# A minibinder against a strand edge of a luciferase-like protein

A strand edge offers backbone amides and carbonyls that need hydrogen-bond partners. On this target, a luciferase-like domain-containing protein, the edge lay between a hydrophobic patch and charged side chains, so a binder had to pair with backbone, cover nonpolar surface and accommodate charge all at once.

Target sequence: MKVELGISTFGETTPLEKTGKAISHDQRIRDLVDEIVLADKLGIGAYAIGEHHRKDFAVSAPEIVLAMAASKTKQIHLSSATTNLPTINSIRVYEQYATMDTIAPGRIEIMAGCGSFTEAFDLFGYNLNDYNDLFKEKLDMFVSNKQKRNSELAWWQIHT

Starting 64-residue minibinder: MEELPADVTNDDGDEYTIKLEIDDDDGRITDLYAVNKDDGSVVPLLPKPARALDRFLFIREKEN

Computed backbone of the complex, before any changes:
């Protein structure tokens, strides 16, 4: 059985203990892209980026950061971990990742998940009681659209 | 501790061992770097000063 190593992050801006200062969002994102490029050059197999909608996380749109990395890397697989399906348009998510796949064919992946219930309620107003059913609906839409387009885009699901 | 098959090989055939260091008190990653298996040189993966608070390593099956 062959295995490969991956790195994941949520893009947190937690203050450094020595200085007490949070890294700025722009610096965190620039560092993240540089880190992915370095990971690619070292032969690390995958890099995955989370999705959070809070001030202490620099990455609320992992697809944008992944796209920057896709244009600068050659072999590393690039994935969300996770894309918050309940709070996004499943057709648009597919289109974003399929677009990245055109310049990084076979390396672009989506890991689907629910994300944070608290963020979903506070920011988007989604009903927490229906959140799991909303996830299933959005996942079905994503899979159906992918099949209709005869796509080989890799995707995974976190079980809840 | 036999955690990771953490060896990687780049496009040029260079082999590295990926190392991490963890704060024993809180489990936070304090360093992440690659060691070239041929000459022992170290490639840091984290910016200076270290900002490793939210990186995780994972292992998965290769789908070749």
């Amino acid at each position: 059985m062959k295995v490969e190593l991956g790195i994941s992050t949520f893009g947190e801006t937690t203050p450094l203990e020595k200085t007490g200062k949070a890294i700025s969002h722009d610096q965190r994102i620039r560092d993240l892209v540089d880190e992915i490029v370095l990971a690619d050059k070292l032969g690390i197999g995958a890099y995955a980026i989370g999705e959070h909608h809070r001030k202490d996380f620099a990455v609320s749109a992992p697809e944008i950061v992944l796209a920057m990395a896709a244009s600068k890397t050659k072999q590393i697989h690039l994935s969300s971990a996770t894309t918050n399906l309940p709070t996004i348009n499943s057709i648009r998510v597919y289109e974003q990742y399929a677009t990245m796949d055109t310049i990084a064919p076979g390396r672009i992946e989506i890991m689907a998940g629910c994300g944070s219930f608290t963020e979903a309620f506070d920011l988007f107003g989604y009903n927490l009681n229906d959140y799991n059913d909303l996830f299933k609906e959005k996942l079905d839409m994503f899979v159906s659209n992918k099949q209709k387009r005869n796509s080989e885009l890799a995707w995974w699901q976190i079980h809840t | 501790m036999e955690e990771l098959p953490a060896d990687v090989t780049n496009d040029d055939g260079d082999e590295y061992t990926i190392k991490l260091e963890i704060d024993d008190d809180d489990g936070r990653i304090t360093d992440l770097y690659a060691v070239n298996k041929d000459d022992g040189s170290v490639v840091p993966l984290l910016p200076k000063p270290a900002r490793a608070l939210d990186r995780f390593l994972f292992i998965r099956e290769k789908e070749n």

All structures and effects on binding were computed predictions, and none was measured.

At the start, binder strand 5 (F56 to E61) paired with the target strand around E4, G6 and S8, while other binder strands covered target L5, L42 and I44. Each mutant was made from the best design so far, called the baseline, and compared with it.

## The paired strand and nearby loops

The first mutant combined L46R and R60Y. Binder L46, in a loop, only grazed target E35, whereas R60 paired with the backbone of target E4 and formed salt bridges to E4 and E109. Should both be adopted, the prediction ran, the target would be held far more weakly. No reliable complex emerged. Losing the salt bridges was a plausible cause, though L46R may have contributed.

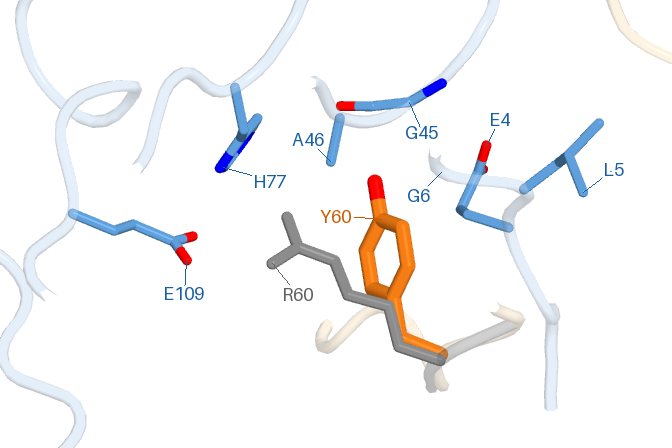
R60Y near target E4, H77 and E109, with the old side chain gray, the new one orange and target residues blue. Dashes in these pictures mark polar contacts in a single prediction; only those that persist from model to model count as bonds in the text.

R28K changed a binder loop residue with no consistent target contact. Grafting it onto the baseline left the predicted grip about the same, and it was not kept. Binder K28 formed a salt bridge with target E17, while binder L53 lost its packing on target T14. A peripheral ion pair may have gained little over contact with water.

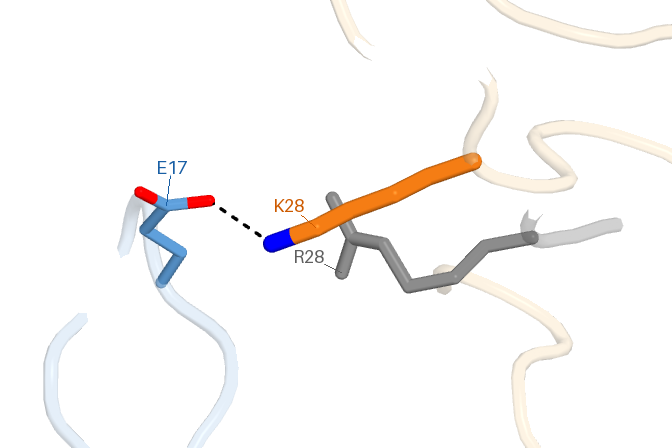
Binder mutation R28K beside target E17.

L53Q and D54N altered the loop before strand 5. Binder L53 rested on target T14, and D54 hydrogen-bonded to target T9, G11 and E12, bridging to target R28 but sitting near the like charge of E12. The pair seemed to leave predicted affinity higher, and became the baseline. Q53 hydrogen-bonded to the target's T14 backbone and lay against its E12 and R28, while N54 made backbone hydrogen bonds to target T9 and E12. Relief of repulsion, the glutamine's contacts or both may have outweighed the lost salt bridge.

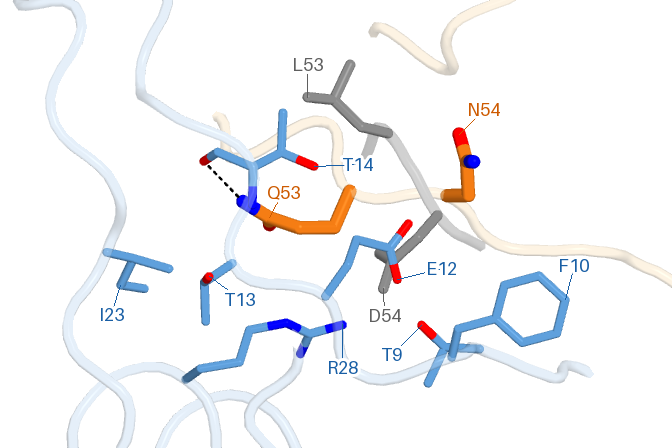
L53Q and D54N among target T9, E12, T14 and R28.

E61P replaced a strand 5 residue that lay against target M1. With it in place, the modelled binder appeared to underperform the baseline. Proline only brushed target K2, V3 and E4, although binder L45 gained contact with target L38. With its constrained backbone and missing amide hydrogen, proline probably suited the strand poorly.

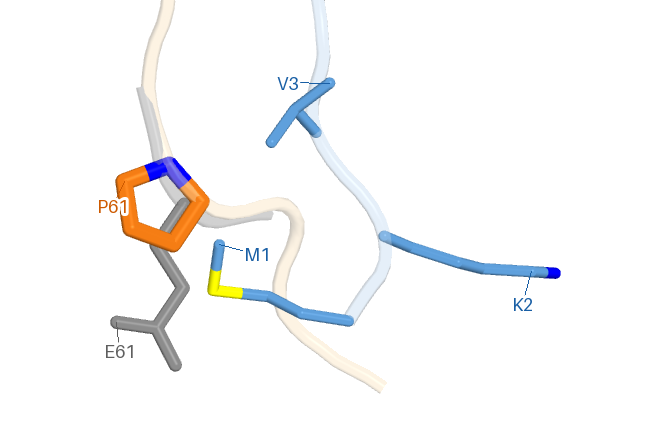
E61P beside target M1, K2 and V3.

A34Q and E63D came together. Binder A34, on strand 3, touched target L42, and E63, in the tail, packed and hydrogen-bonded with target W155 near acidic E109. Once both were introduced, the design became a weaker predicted binder. It could not be placed with confidence. Glutamine may have crowded target L42, or the shorter aspartate fallen short of W155.

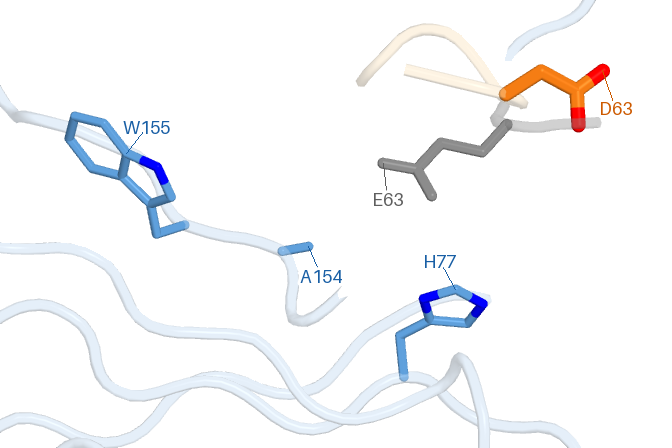
E63D near target H77, A154 and W155.

R51E reversed a loop charge that lay against target L16, and R60K shortened the residue bridging target E4 and E109. Were both adopted, the target was expected to be held more weakly. Binder K60 kept the backbone pairing and both salt bridges but no longer packed against E4, and E51 scarcely reached target E17 and K18. Lost packing at either position could have been responsible.

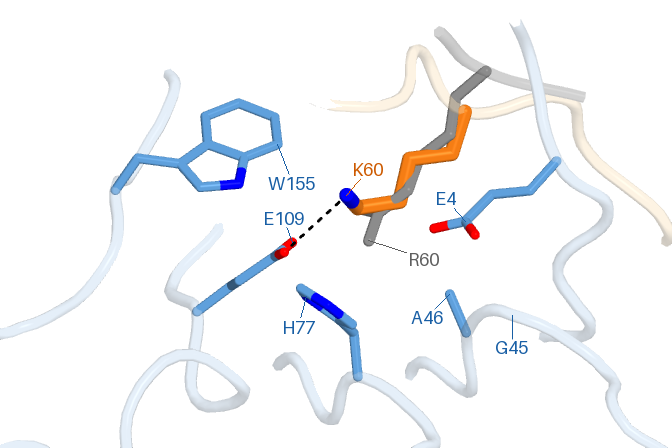
R60K with target E4, E109 and W155.

## The helix face and its margins

L45N and N54Q changed two binder loop residues, one touching L42 on the target helix and the other making backbone hydrogen bonds to target T9 and E12. Adding them to the baseline greatly loosened its predicted grip. No dependable pose remained. Putting an amide on the hydrophobic patch was a likely cost, but it could not be separated from the effect of N54Q.

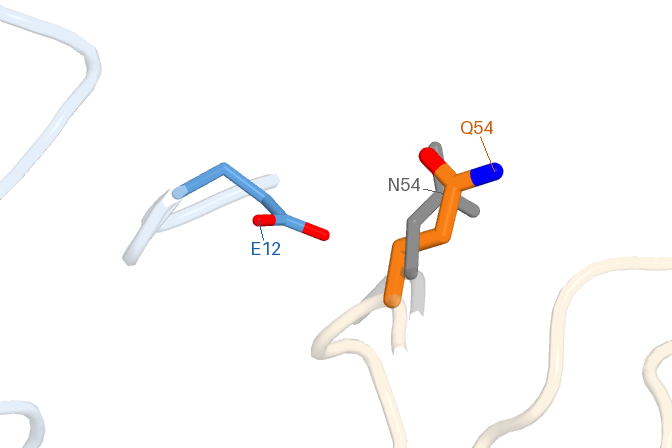
N54Q beside target E12.

A34W enlarged the alanine facing target L42, while R55H replaced a loop arginine that touched target I7 and bridged to E35, near target R28. Predicted affinity appeared to end up far lower. The binding geometry was uncertain. Tryptophan may have been too bulky, and a mostly neutral histidine would have been a poor partner for E35.

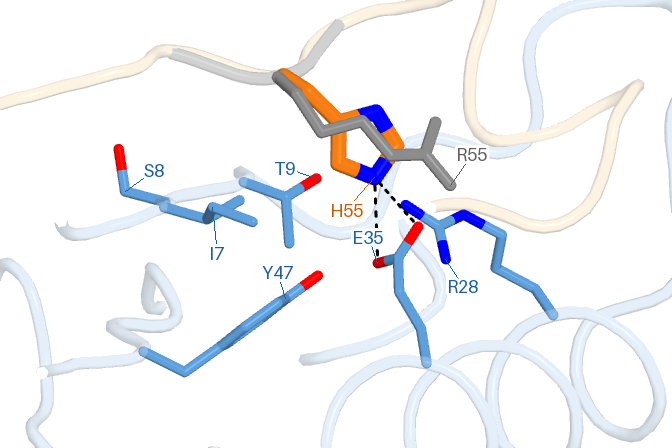
R55H among target I7, R28 and E35.

V8T put a hydroxyl on a strand 1 residue that contacted target L5, G43 and I44. With threonine in place, the binder was predicted to outbind the baseline, and replaced it. Binder T8 still touched G43 and I44 and now hydrogen-bonded to the backbone of target L42. Elsewhere, binder R51 gained a salt bridge to target D31. Threonine probably satisfied a backbone group at the helix end while preserving valine's branched shape.

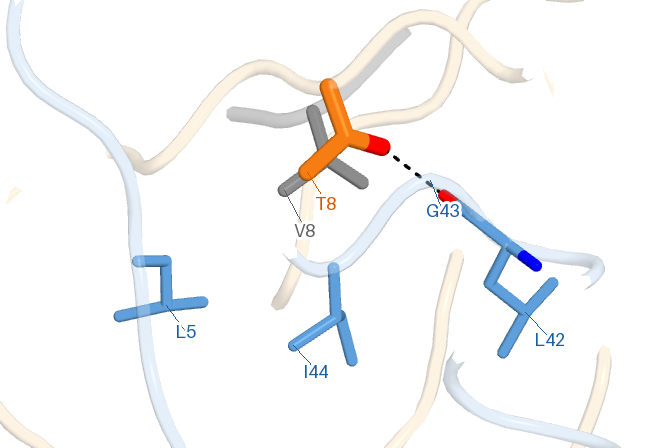
V8T with target L5, L42, G43 and I44.

N10H and P47Q followed. Binder N10, on strand 1, hydrogen-bonded to the backbone of target K41, and loop residue P47 skimmed target D31 and E35. Once they were introduced, computed binding became far weaker. The binder had no trustworthy placement, perhaps because the hydrogen bond was lost or the loop needed proline's rigidity.

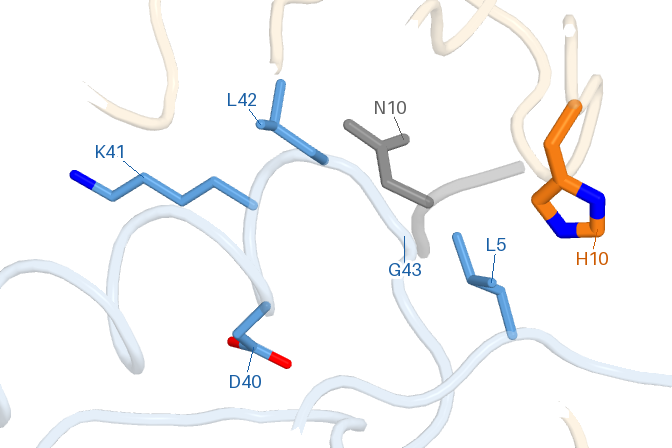
N10H, laid onto the earlier design's pose, near target D40, K41 and L42.

## The binder's sheet

L20I changed a strand 2 residue without a persistent target contact, and F56Y changed one that paired with target S8 and lay against F10. Should both be adopted, the target was predicted to be held more tightly, and they were carried forward. Binder Y56 kept the same contacts, and I20 just reached target L5. Binder T9 gained a backbone hydrogen bond to target Q75, and binder L32 met target I7. The mutated residues' own contacts did not explain the gain, though the sheet may have settled differently.

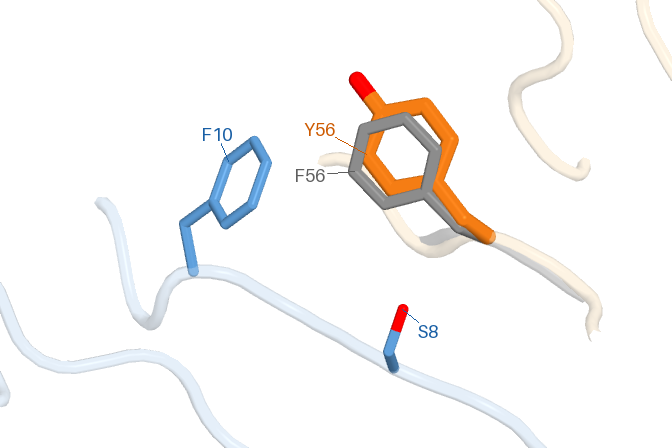
F56Y beside target S8 and F10.

A34L alone enlarged the strand 3 residue against target L42. Grafting it onto the baseline sharply loosened the modelled grip. No convincing complex was found. Since leucine is also nonpolar, size was the likely problem, consistent with the glutamine and tryptophan mutants.

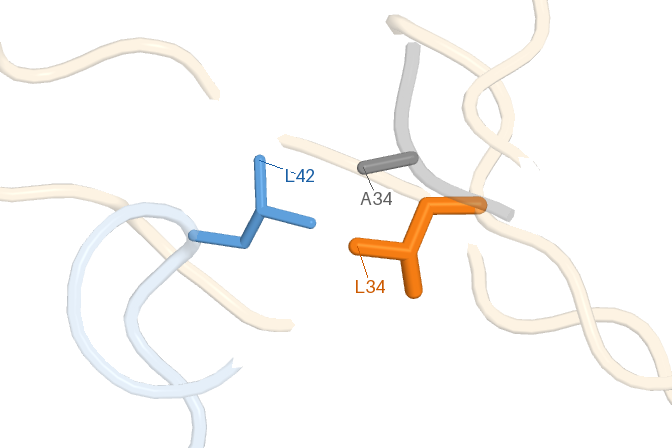
A34L facing target L42.

N10D put an acid in place of the amide that touched target K41 and bonded to its backbone. It seemed to leave computed affinity far lower. Binder D10 hardly reached K41, and binder T9 and D11 lost their backbone bonds to target Q75, although D11 gained a salt bridge to target K74. Aspartate's side chain cannot donate a hydrogen bond, which probably unseated this stretch.

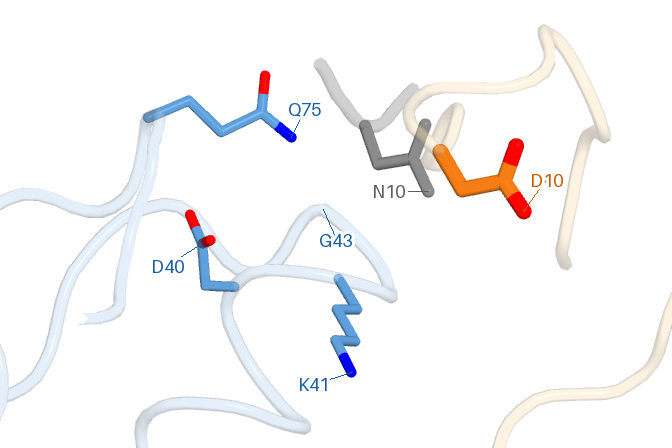
N10D near target D40, K41 and Q75.

P5Y, at a loop proline lying on target V3 and L5, was combined with A34L opposite target L42. With both in place, the binder was predicted to fall far short of the baseline. Binder Y5 made no lasting contact. L34 still touched L42, but strand 1 lost its hydrogen bonds to target K41 and Q75, suggesting that leucine fitted only by displacing the sheet. A34L had been costly alone, so the share due to P5Y was unclear.

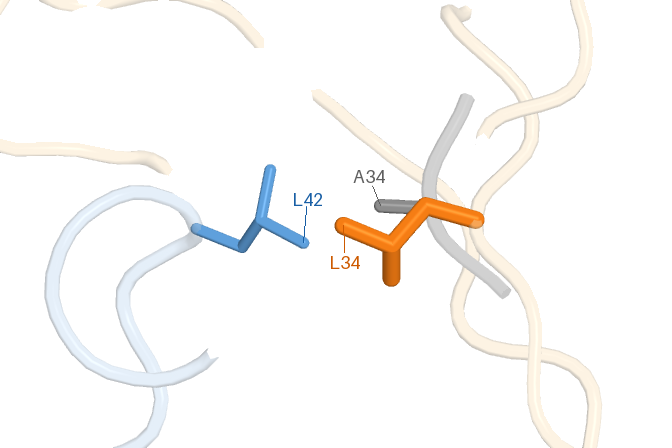
A34L beside target L42.

## The acidic patch and flanking loops

I18E placed a charge on strand 2 where isoleucine covered target L5 and I44. R60S accompanied it, removing the side chain that engaged target E4, H77 and E109. Once both were introduced, the design became a much weaker predicted binder. Its position was unresolved. Burying an acid and losing the salt bridges were both plausible penalties.

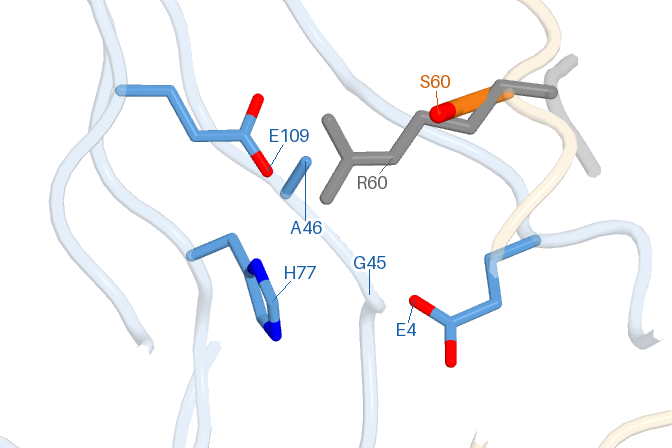
R60S near target E4, H77 and E109.

N54V changed the loop residue bonded through its backbone to target T9 and E12, and R60Y again replaced the arginine at target E4, H77 and E109. Were they adopted, the expected hold on the target would be far weaker. Both positions kept their backbone bonds, and binder Y60 packed against target E4, L5, G45 and A46, hydrogen-bonding to the G45 backbone. These contacts may have been a poor exchange for arginine's salt bridges, though valine could also have mattered.

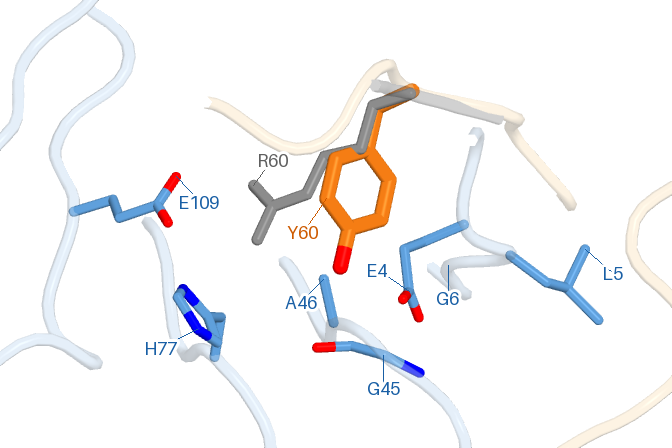
R60Y among target E4, G45, A46 and E109.

A52D changed a loop alanine touching target T14, and E63R reversed a tail charge that by then had no stable contact. Grafting them onto the baseline improved its predicted grip, and both were kept. Binder R63 lay against target W155 and formed a salt bridge with E109. D52 contacted target L16 and bonded to the E17 backbone despite the like charge, while binder Q53 gained a hydrogen bond to target R28. Better charge matching at the tail, a reseated loop or both could explain the gain.

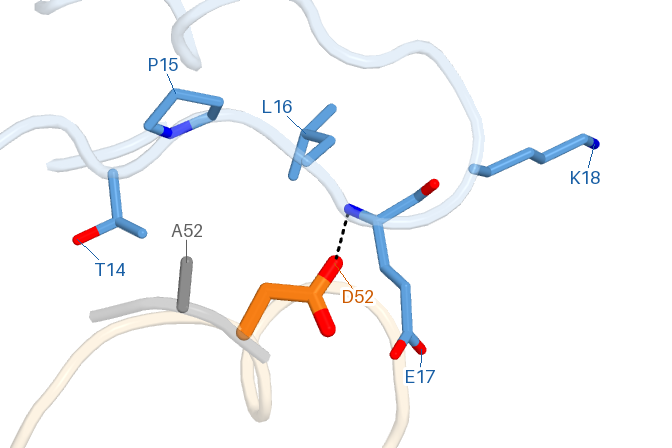
A52D beside target T14, L16 and E17.

## What the target wanted

This last mutant was the best overall, predicted to bind far better than the start. It carried V8T, L20I, A52D, L53Q, D54N, F56Y and E63R.

Final sequence: MEELPADTTNDDGDEYTIKIEIDDDDGRITDLYAVNKDDGSVVPLLPKPARDQNRYLFIREKRN

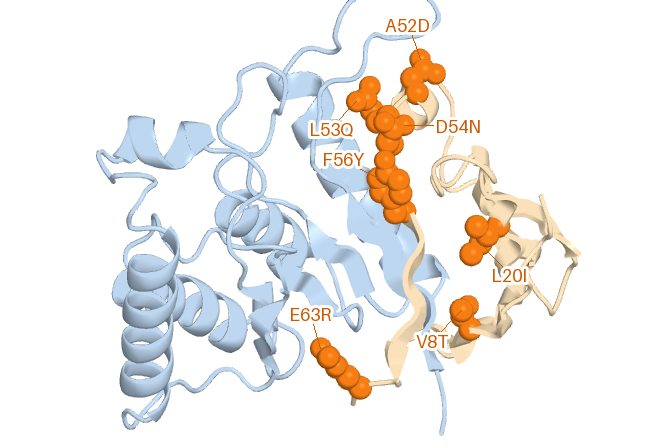
The final complex, with the target pale blue, the binder pale orange and side chains that differ from the start as orange spheres.

The predictions favored a regular binder strand along target E4 to S8, with aromatics at binder positions 56 and 58 and no proline at 61. Arginines at 60 and 63 suited the acidic patch of target E4 and E109, and binder R55 complemented target E35, although none of these was mutated alone. Neutral amides at binder 53 and 54 were favored as a pair near target E12.

Over the hydrophobic patch, the favored designs kept binder I18 and L45 nonpolar and position 34 as small as alanine. At the end of the target helix, they offered its backbone compact hydrogen-bond donors, threonine at binder position 8 and asparagine at 10. The clearest things to avoid were bulk at 34 and an acid at 10, each of which alone caused a large predicted loss.